The binder covered a mostly helical face of the target, thymidylate synthase from Bacteria, where arginines and glutamates sat side by side and a short loop interrupted the helices. The target chain shown may be only one domain of the enzyme. The binder was an antibody Fv, and the aim was to learn which side chains suited this charged, uneven surface. Structures and binding effects alike were computed; however plausible they look, none has been measured. Residues are numbered sequentially along each chain as shown, not by an antibody scheme.

Target, thymidylate synthase: MQITHLLEYTSRTQLRQWLAENHQTAKECWVTVNRSKQPRTDCIPYVEAVEEALCFGWIDSTVKRLPDGRCAQRLSPRRKSSHWTDLNLQRCRSLAERGLMTEAGWQAMPE

Starting binder, VH and VL: VH: QVQLVQSGAEVKKPGASVKVSCKASGYTFTKRTIHWVRQAPGQGLEWMGWIIPGNGATNFAQIFQGRVTLTRDTSISTAYMDLNRLKSDDTAVYYCARGGDEGSKYHTQAMDVWGAGTTVTVSS VL: DIQMTQSPSSLSASVGDRVTITCQASQDIGKFLNWYQQQPGKAPKLLIYDATSLQTGVPSRFSGSGSGTDFTFTISSLQPEDIGTYYCQQGLSFPTFGGGTKLEIK

The predicted pose of the binder on its target:
Amino acid sequence: MQITHLLEYTSRTQLRQWLAENHQTAKECWVTVNRSKQPRTDCIPYVEAVEEALCFGWIDSTVKRLPDGRCAQRLSPRRKSSHWTDLNLQRCRSLAERGLMTEAGWQAMPE
Amino acid sequence: QVQLVQSGAEVKKPGASVKVSCKASGYTFTKRTIHWVRQAPGQGLEWMGWIIPGNGATNFAQIFQGRVTLTRDTSISTAYMDLNRLKSDDTAVYYCARGGDEGSKYHTQAMDVWGAGTTVTVSS
Amino acid sequence: DIQMTQSPSSLSASVGDRVTITCQASQDIGKFLNWYQQQPGKAPKLLIYDATSLQTGVPSRFSGSGSGTDFTFTISSLQPEDIGTYYCQQGLSFPTFGGGTKLEIK
């Protein structure tokens, strides 16, 4: 799978802005993330990218390692019939308690 | 013409409950979030919560936990705010306001149409 | 909760003056910021959303700028009808409003 639109953001609010503008019309994005335990300032922590995706009814999938130690994380809209993991359900509940969930994220959640 | 028409003024005693209605017209009620915001006399704006009329999902400010209930009746395009265990400092004007339906207005939680407000006075 | 600090709390200006109001967020909110006008005895009215975007029907003398934590609202040439209280509001999480800026006209 080819990386066709790599978002090189350094904060979760940049990714949130992109999702706010594009989550209804885009089929995917790739965002640079840190999946290591060593902190980085040149990309978003992986968990934060997943959290923003969940806020808009999107999910993470394929990941590719980049030469500089960052990862390119694919994000895309959830399919209507997708199964929910317990981890992602807990993440959504936490996001709701923090006031971060959007209507799109709520619409994507199981009843 | 988009409108949010609110129920009339209420006078309540401490410990009572109040239910304020907000009837929407001029747009598809189920397509836009409804926010509730209050303003005590001489004070600023205080967000209380929102409801998504299409599915009934709600979200609330922590300070109203357990005291506020948001509901709607989609057959009459009306949202409701119930506040119980009223205290004198709940005296305020209560507004309903429509959220955006696309783009930045929706995701910034901008409130683009407001009701005229409902004055609730809580006094012994 | 994200706190919004609005400055000044009040100001008085003459018709034709340039008016500037600032709003500071307690954390990075990107551009998730809105501005409202509330004239005396009336409901709030949305002026600016997404930090910089002018709401339909709002005069072009109103503008907004900023991102992150520091935001500015400007009236380029004050008019008599601009009297009222102005509020910023963040929409990143649980909405919160600034304390308001009361604008009086000399």

In the starting model, VH lay over the target's Glu103 and Trp106. VH Thr33 hydrogen-bonded to Glu103, VH Trp50 and Ile52 covered Trp106, and VH Tyr106 and His107 reached Glu103 and the Ala20 to His23 stretch. VL held the other side. Its Asp28 hydrogen-bonded to the target's Thr13, its Phe32 lay against Arg16 and Gln17, and its Leu92, Ser93 and Phe94 lined the surface from Arg16 to the loop at Gly99. VL Asp50 sat near the target's Glu21, a pairing of like charges. This design was the first parent.

With serine 93 of VL to histidine, the hold of the binder on the target was predicted to loosen greatly. The parent's small Ser93, in CDR-L3, rested against the target's Gly99. For the mutant the model found no placement it could trust, so the new contacts could not be read. The likeliest reason is size, histidine being much bulkier than serine. The parent was kept.

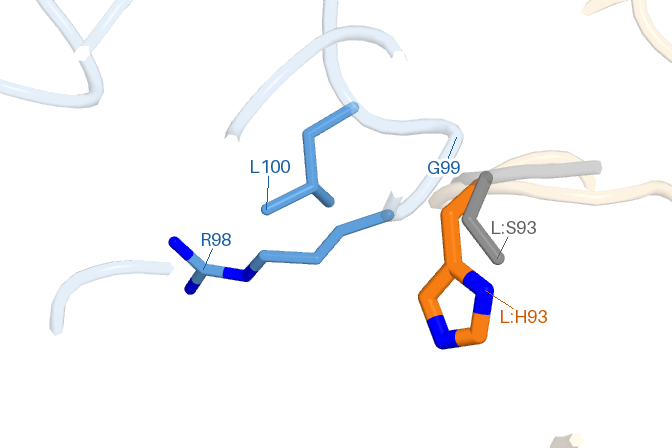
Serine 93 of VL to histidine, with the old side chain in gray, the new one in orange and the target's Arg98, Gly99 and Leu100 in blue. Here and below, any dashes link polar atoms that lie close in one sampled model; some don't hold up in repeat predictions, and the text doesn't count them.

Under threonine 58 of VH to valine, the predicted affinity of the binder moved downward. Thr58, in CDR-H2, had only grazed the target's Trp106, and Val58 made no lasting contact. The hydrogen bond from VL Asp28 to the target's Thr13 also disappeared, although it lay on the other chain. Valine gives up threonine's hydroxyl, but such slight local contact does not really explain the loss. The parent stayed in place.

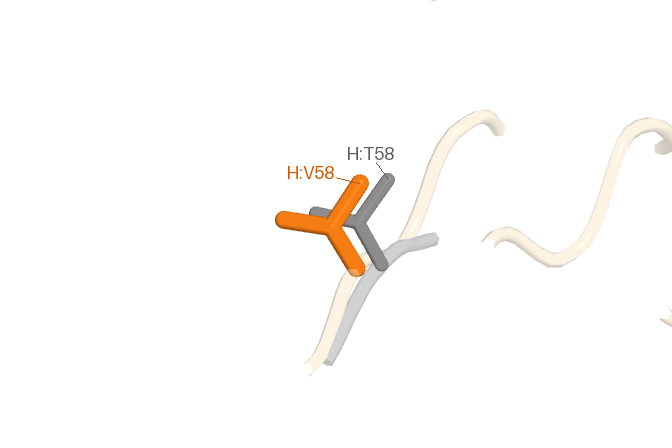
Threonine 58 of VH to valine, with no target residue close enough to be drawn.

Model output for aspartate 28 to lysine together with glycine 30 to phenylalanine, both in VL: badly impaired binding to the target. In the parent's CDR-L1, Asp28 hydrogen-bonded to the target's Thr13, while Gly30 made only light contact with the same residue. The mutant had no dependable pose. Reversing the charge at 28 beside a surface containing Arg12 and Arg16 may have hurt, but the bulky phenylalanine arrived with it, and the two effects could not be separated. The parent was unchanged.

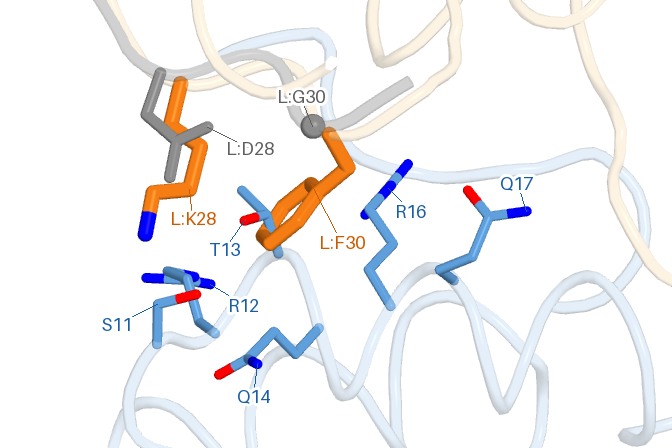
Aspartate 28 to lysine and glycine 30 to phenylalanine in VL, laid onto the earlier design's pose near the target's Ser11, Arg12, Thr13 and Arg16.

Change: aspartate 28 to serine and phenylalanine 32 to glutamine, both in VL. Predicted effect on the binder's hold on the target: much looser. The parent had Asp28 bonded to the target's Thr13 and the ring of Phe32 spread against Arg16 and Gln17. Once more the model could not settle the complex. The pair removed a charge and an aromatic ring together, so neither replacement could be blamed on this evidence alone. The mutant was set aside.

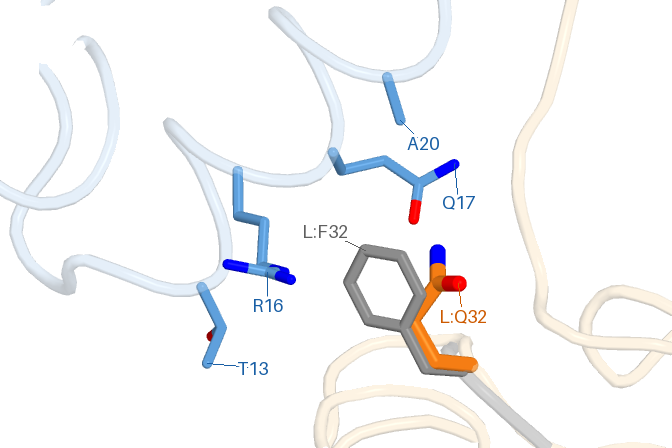
Phenylalanine 32 of VL to glutamine, laid onto the earlier design's pose near the target's Thr13, Arg16, Gln17 and Ala20.

With asparagine 55 to serine and aspartate 101 to tyrosine, both in VH, the hold of the binder on the target was predicted to tighten. Asn55, in CDR-H2, had brushed the target's Gln107, and Ser55 lost even that. Position 101, in CDR-H3, had no steady target contact before or after. The one gain was remote: VL Leu92 now also lay against the target's Leu100. The contacts do not explain the improvement, and the replacements were not tested apart. This mutant became the parent.

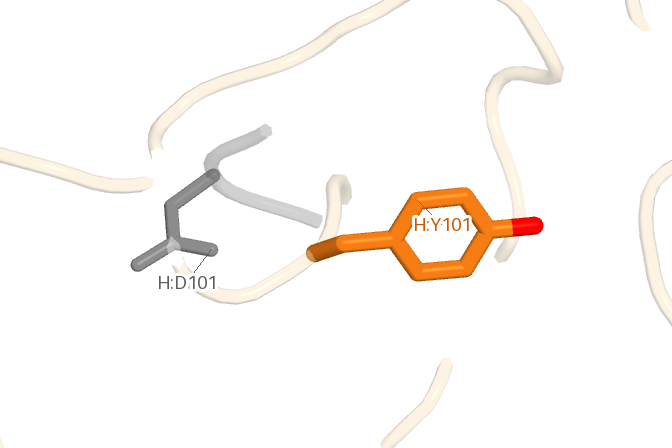
Aspartate 101 of VH to tyrosine, with the old binder laid onto the new pose and no target residue close enough to be drawn.

Under aspartate 28 of VL to serine, the predicted affinity of the binder moved sharply downward. In the new parent, Asp28 hydrogen-bonded to both Ser11 and Thr13 of the target. With Ser28 no reliable pose emerged. Serine is polar and can hydrogen-bond, but it is shorter and carries no charge, which probably made it a poor substitute. Here the replacement stood alone, so the loss belonged to position 28. The parent was retained.

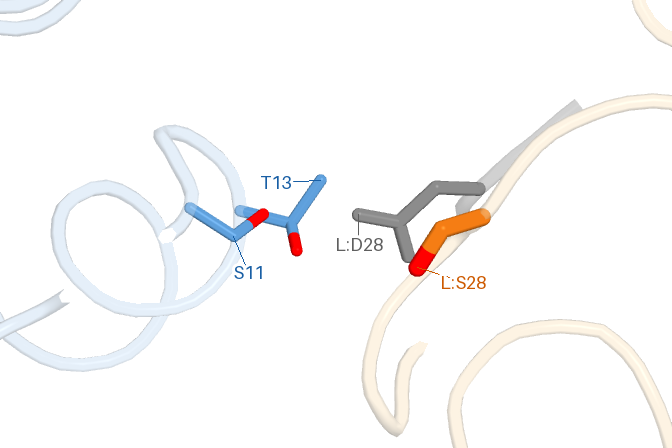
Aspartate 28 of VL to serine, laid onto the earlier design's pose near the target's Ser11 and Thr13.

Model output for leucine 92 of VL to tyrosine: improved binding to the target. Leu92, in CDR-L3, had rested on the target's Thr13, Arg16 and Leu100. Tyr92 kept all three contacts and added hydrogen bonds to Arg12 and Glu52. VL Asp28 also came to lie against Thr13, while VL Ser93 had less contact with Gly99. The likely advantage was a side chain both broad enough to cover the surface and polar enough to bond with its charged residues. This mutant became the parent.

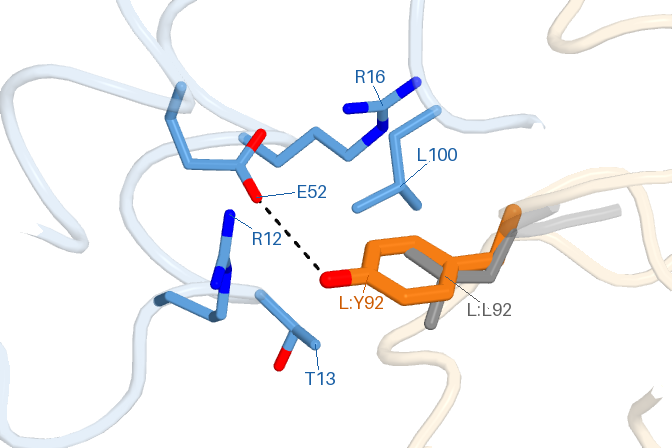
Leucine 92 of VL to tyrosine, beside the target's Arg12, Thr13, Arg16, Glu52 and Leu100.

Change: glycine 100 of VH to tyrosine. Predicted effect on the binder's hold on the target: neither tighter nor looser. Position 100, in CDR-H3, had no steady target contact as glycine and gained none as tyrosine. A large aromatic side chain probably adds little where it does not meet the target. The parent remained as it was.

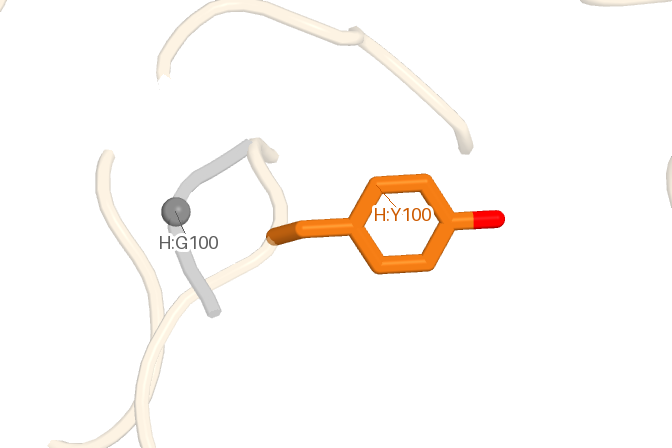
Glycine 100 of VH to tyrosine, with the old binder laid onto the new pose and no target residue close enough to be drawn.

With serine 93 of VL to glutamate, the hold of the binder on the target was predicted to loosen. Ser93 now touched Arg98, Gly99 and Leu100 of the target only lightly. Glu93 pressed more firmly on Gly99 and Leu100, yet the prediction worsened, so more contact was not better contact. As with histidine here, the larger side chain may simply have fitted poorly. The parent was kept.

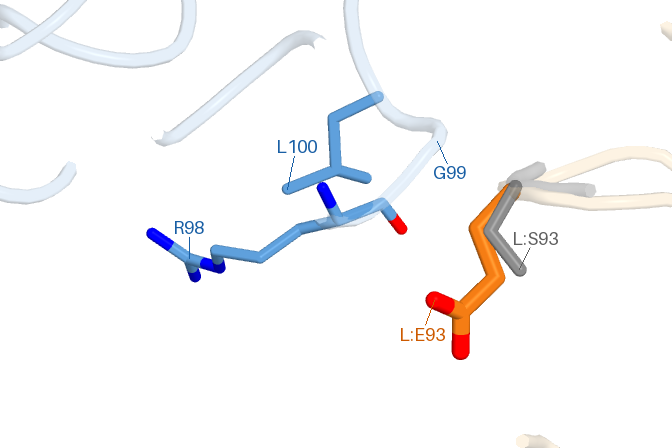
Serine 93 of VL to glutamate, beside the target's Arg98, Gly99 and Leu100.

Under lysine 31 to arginine and phenylalanine 32 to arginine, both in VL, the predicted affinity of the binder moved far downward. In the parent, Lys31 lay along the target's Gln17, and Phe32 covered Arg16 and Gln17. The model offered no convincing pose for the mutant. Placing a positive charge at 32, close to the target's Arg16, was probably unfavorable, though the change at 31 clouds the reading. The parent was not replaced.

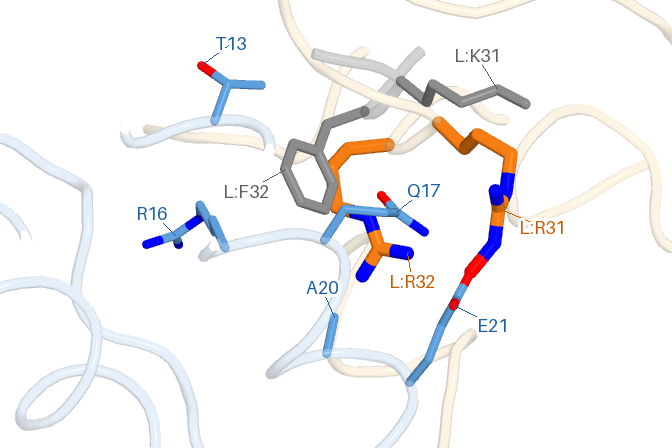
Lysine 31 to arginine and phenylalanine 32 to arginine in VL, near the target's Thr13, Arg16, Gln17, Ala20 and Glu21.

Model output for lysine 31 to leucine and phenylalanine 94 to serine, both in VL: impaired binding to the target. Lys31 had lain against Gln17, which Leu31 only skimmed. Phe94, in CDR-L3, had covered the target's Glu97, Arg98 and Gly99, while Ser94 kept just faint contact with the last two. VH gained contacts through Ala57, Tyr101 and His107, but these did not rescue the prediction. Lost side-chain bulk probably mattered, though the shares of the two positions stayed unknown. The parent stood.

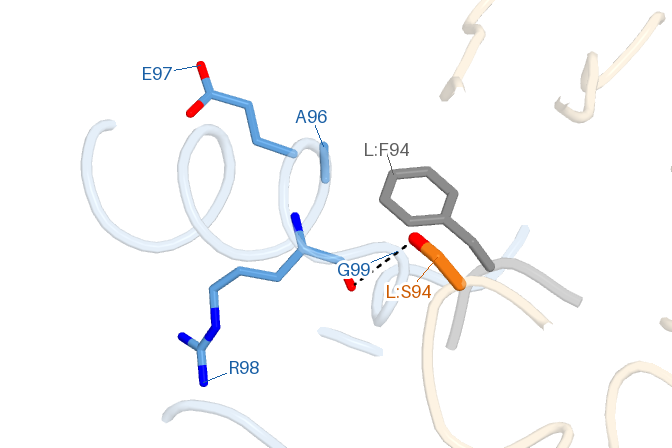
Phenylalanine 94 of VL to serine, beside the target's Ala96, Glu97, Arg98 and Gly99.

Change: glycine 103 of VH to asparagine. Predicted effect on the binder's hold on the target: neither tighter nor looser. In CDR-H3, both Gly103 and Asn103 came only marginally near the target's Gln24. VH His107 picked up a hydrogen bond to Gln17, but this brought no visible benefit. The parent was left alone.

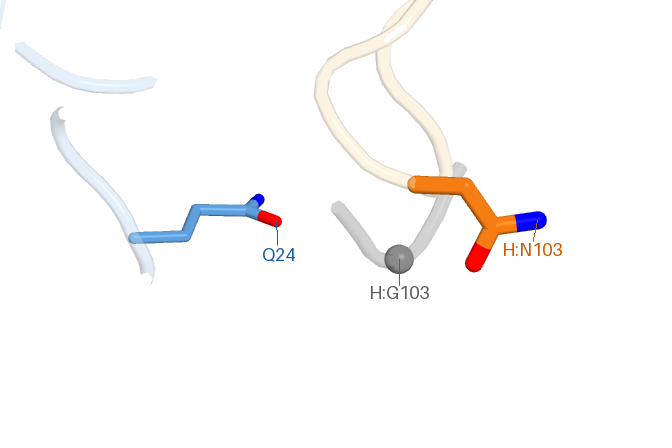
Glycine 103 of VH to asparagine, beside the target's Gln24.

With serine 93 of VL to glycine, the hold of the binder on the target was predicted to be unchanged. Gly93 kept the same light contacts with Arg98, Gly99 and Leu100. Serine's hydroxyl therefore seemed to contribute little, which fits a position that accepts small residues and suffers from larger ones. The parent carried on.

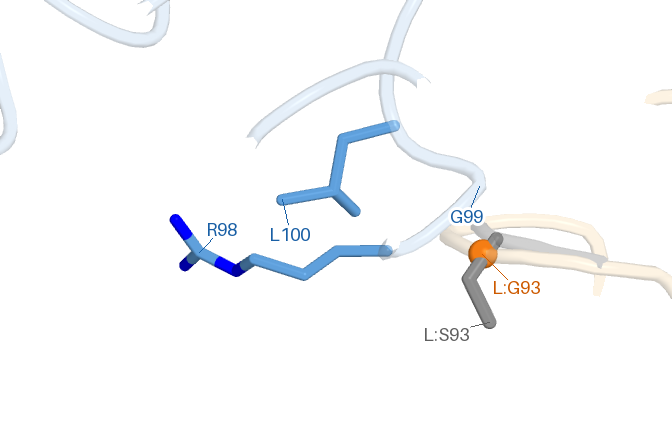
Serine 93 of VL to glycine, beside the target's Arg98, Gly99 and Leu100.

Under phenylalanine 32 of VL to leucine, the predicted affinity of the binder moved downward. Leu32 still lay against the target's Arg16 but lost Gln17. VL Asp28 lost its hydrogen bonds to Ser11 and Thr13, and VL Tyr92 lost its bond to Arg12. New VH contacts with Glu103 and Trp106 did not compensate. Leucine is greasy but lacks the flat aromatic ring, which probably served better here. The parent was retained.

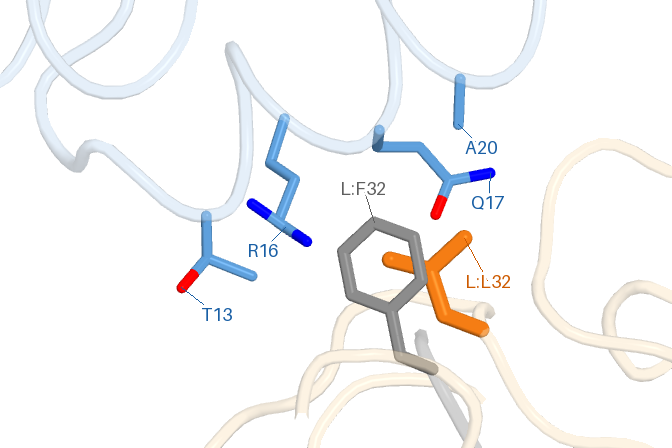
Phenylalanine 32 of VL to leucine, beside the target's Thr13, Arg16, Gln17 and Ala20.

Model output for glutamine 109 of VH to arginine: improved binding to the target. Gln109, in CDR-H3, had no steady target contact. The side chain of Arg109 hydrogen-bonded to the backbone of the target's Gly99 and Met101, although it also sat near Arg16, a like charge. The new hydrogen bonds probably outweighed that repulsion. This mutant became the parent.

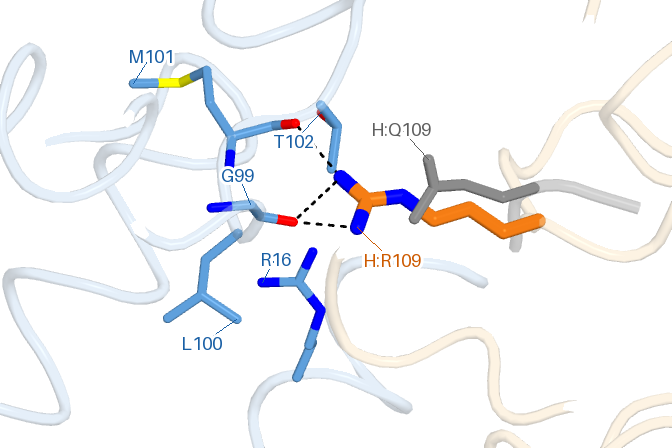
Glutamine 109 of VH to arginine, beside the target's Arg16, Gly99, Leu100, Met101 and Thr102.

Change: threonine 33 to isoleucine and methionine 111 to phenylalanine, both in VH. Predicted effect on the binder's hold on the target: neither tighter nor looser. Thr33, in CDR-H1, had no steady contact in this parent, and Ile33 only skirted the target's Glu103. Position 111, in CDR-H3, stayed clear of the target throughout. With so little contact changed, a flat result was unsurprising. The parent was kept.

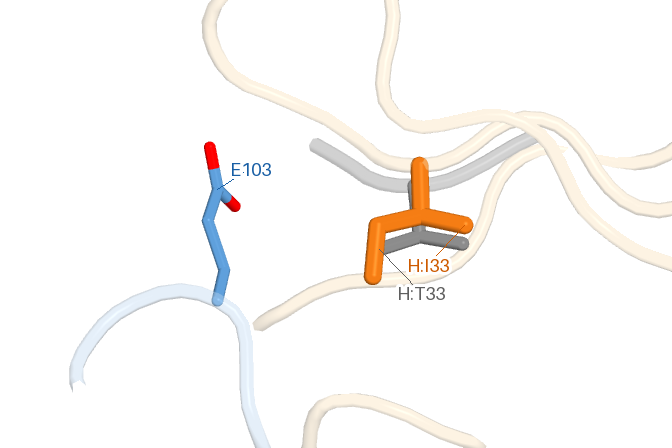
Threonine 33 of VH to isoleucine, beside the target's Glu103.

The best design was therefore the parent that gained Arg109. It carried Ser55, Tyr101 and Arg109 in VH and Tyr92 in VL, and its predicted binding was far better than that of the starting binder.

Final binder, VH and VL: VH: QVQLVQSGAEVKKPGASVKVSCKASGYTFTKRTIHWVRQAPGQGLEWMGWIIPGSGATNFAQIFQGRVTLTRDTSISTAYMDLNRLKSDDTAVYYCARGGYEGSKYHTRAMDVWGAGTTVTVSS VL: DIQMTQSPSSLSASVGDRVTITCQASQDIGKFLNWYQQQPGKAPKLLIYDATSLQTGVPSRFSGSGSGTDFTFTISSLQPEDIGTYYCQQGYSFPTFGGGTKLEIK

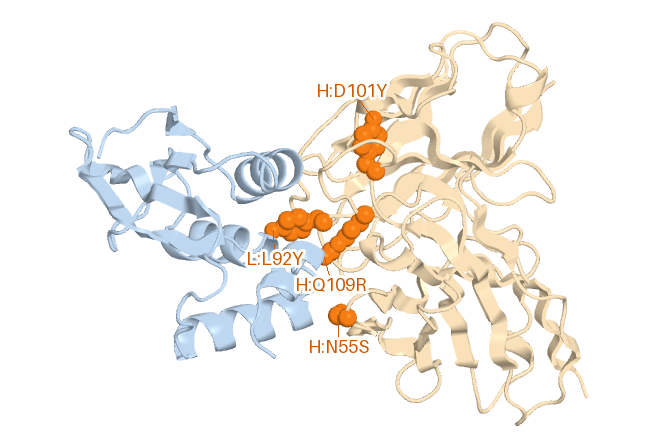
The whole final complex, with the target in pale blue, the binder in pale orange and the side chains that differ from the start as orange spheres.

For this target, the predictions favored a VL that kept Asp28 near Ser11 and Thr13, an aromatic residue at 32 over Arg16 and Gln17, and tyrosine at 92, where one side chain could both cover the surface and hydrogen-bond to Arg12 and Glu52. Position 93 called for something small: serine and glycine were equivalent, while histidine and glutamate were worse. Phe94 covered Glu97 to Gly99 and looked worth keeping, as did Lys31 beside Gln17, but the mutant that weakened both contacts could not say which mattered more. In VH, the predictions favored a long, hydrogen-bonding arginine at 109, reaching the backbone of the 99 to 101 loop. Ser55 and Tyr101 were favored only as a pair, for reasons the contacts did not show. Thr58 was better left alone, while positions 100 and 103 offered little leverage in the forms tried. What to avoid was loss of the acid at VL 28, loss of the ring at VL 32, and bulk at VL 93.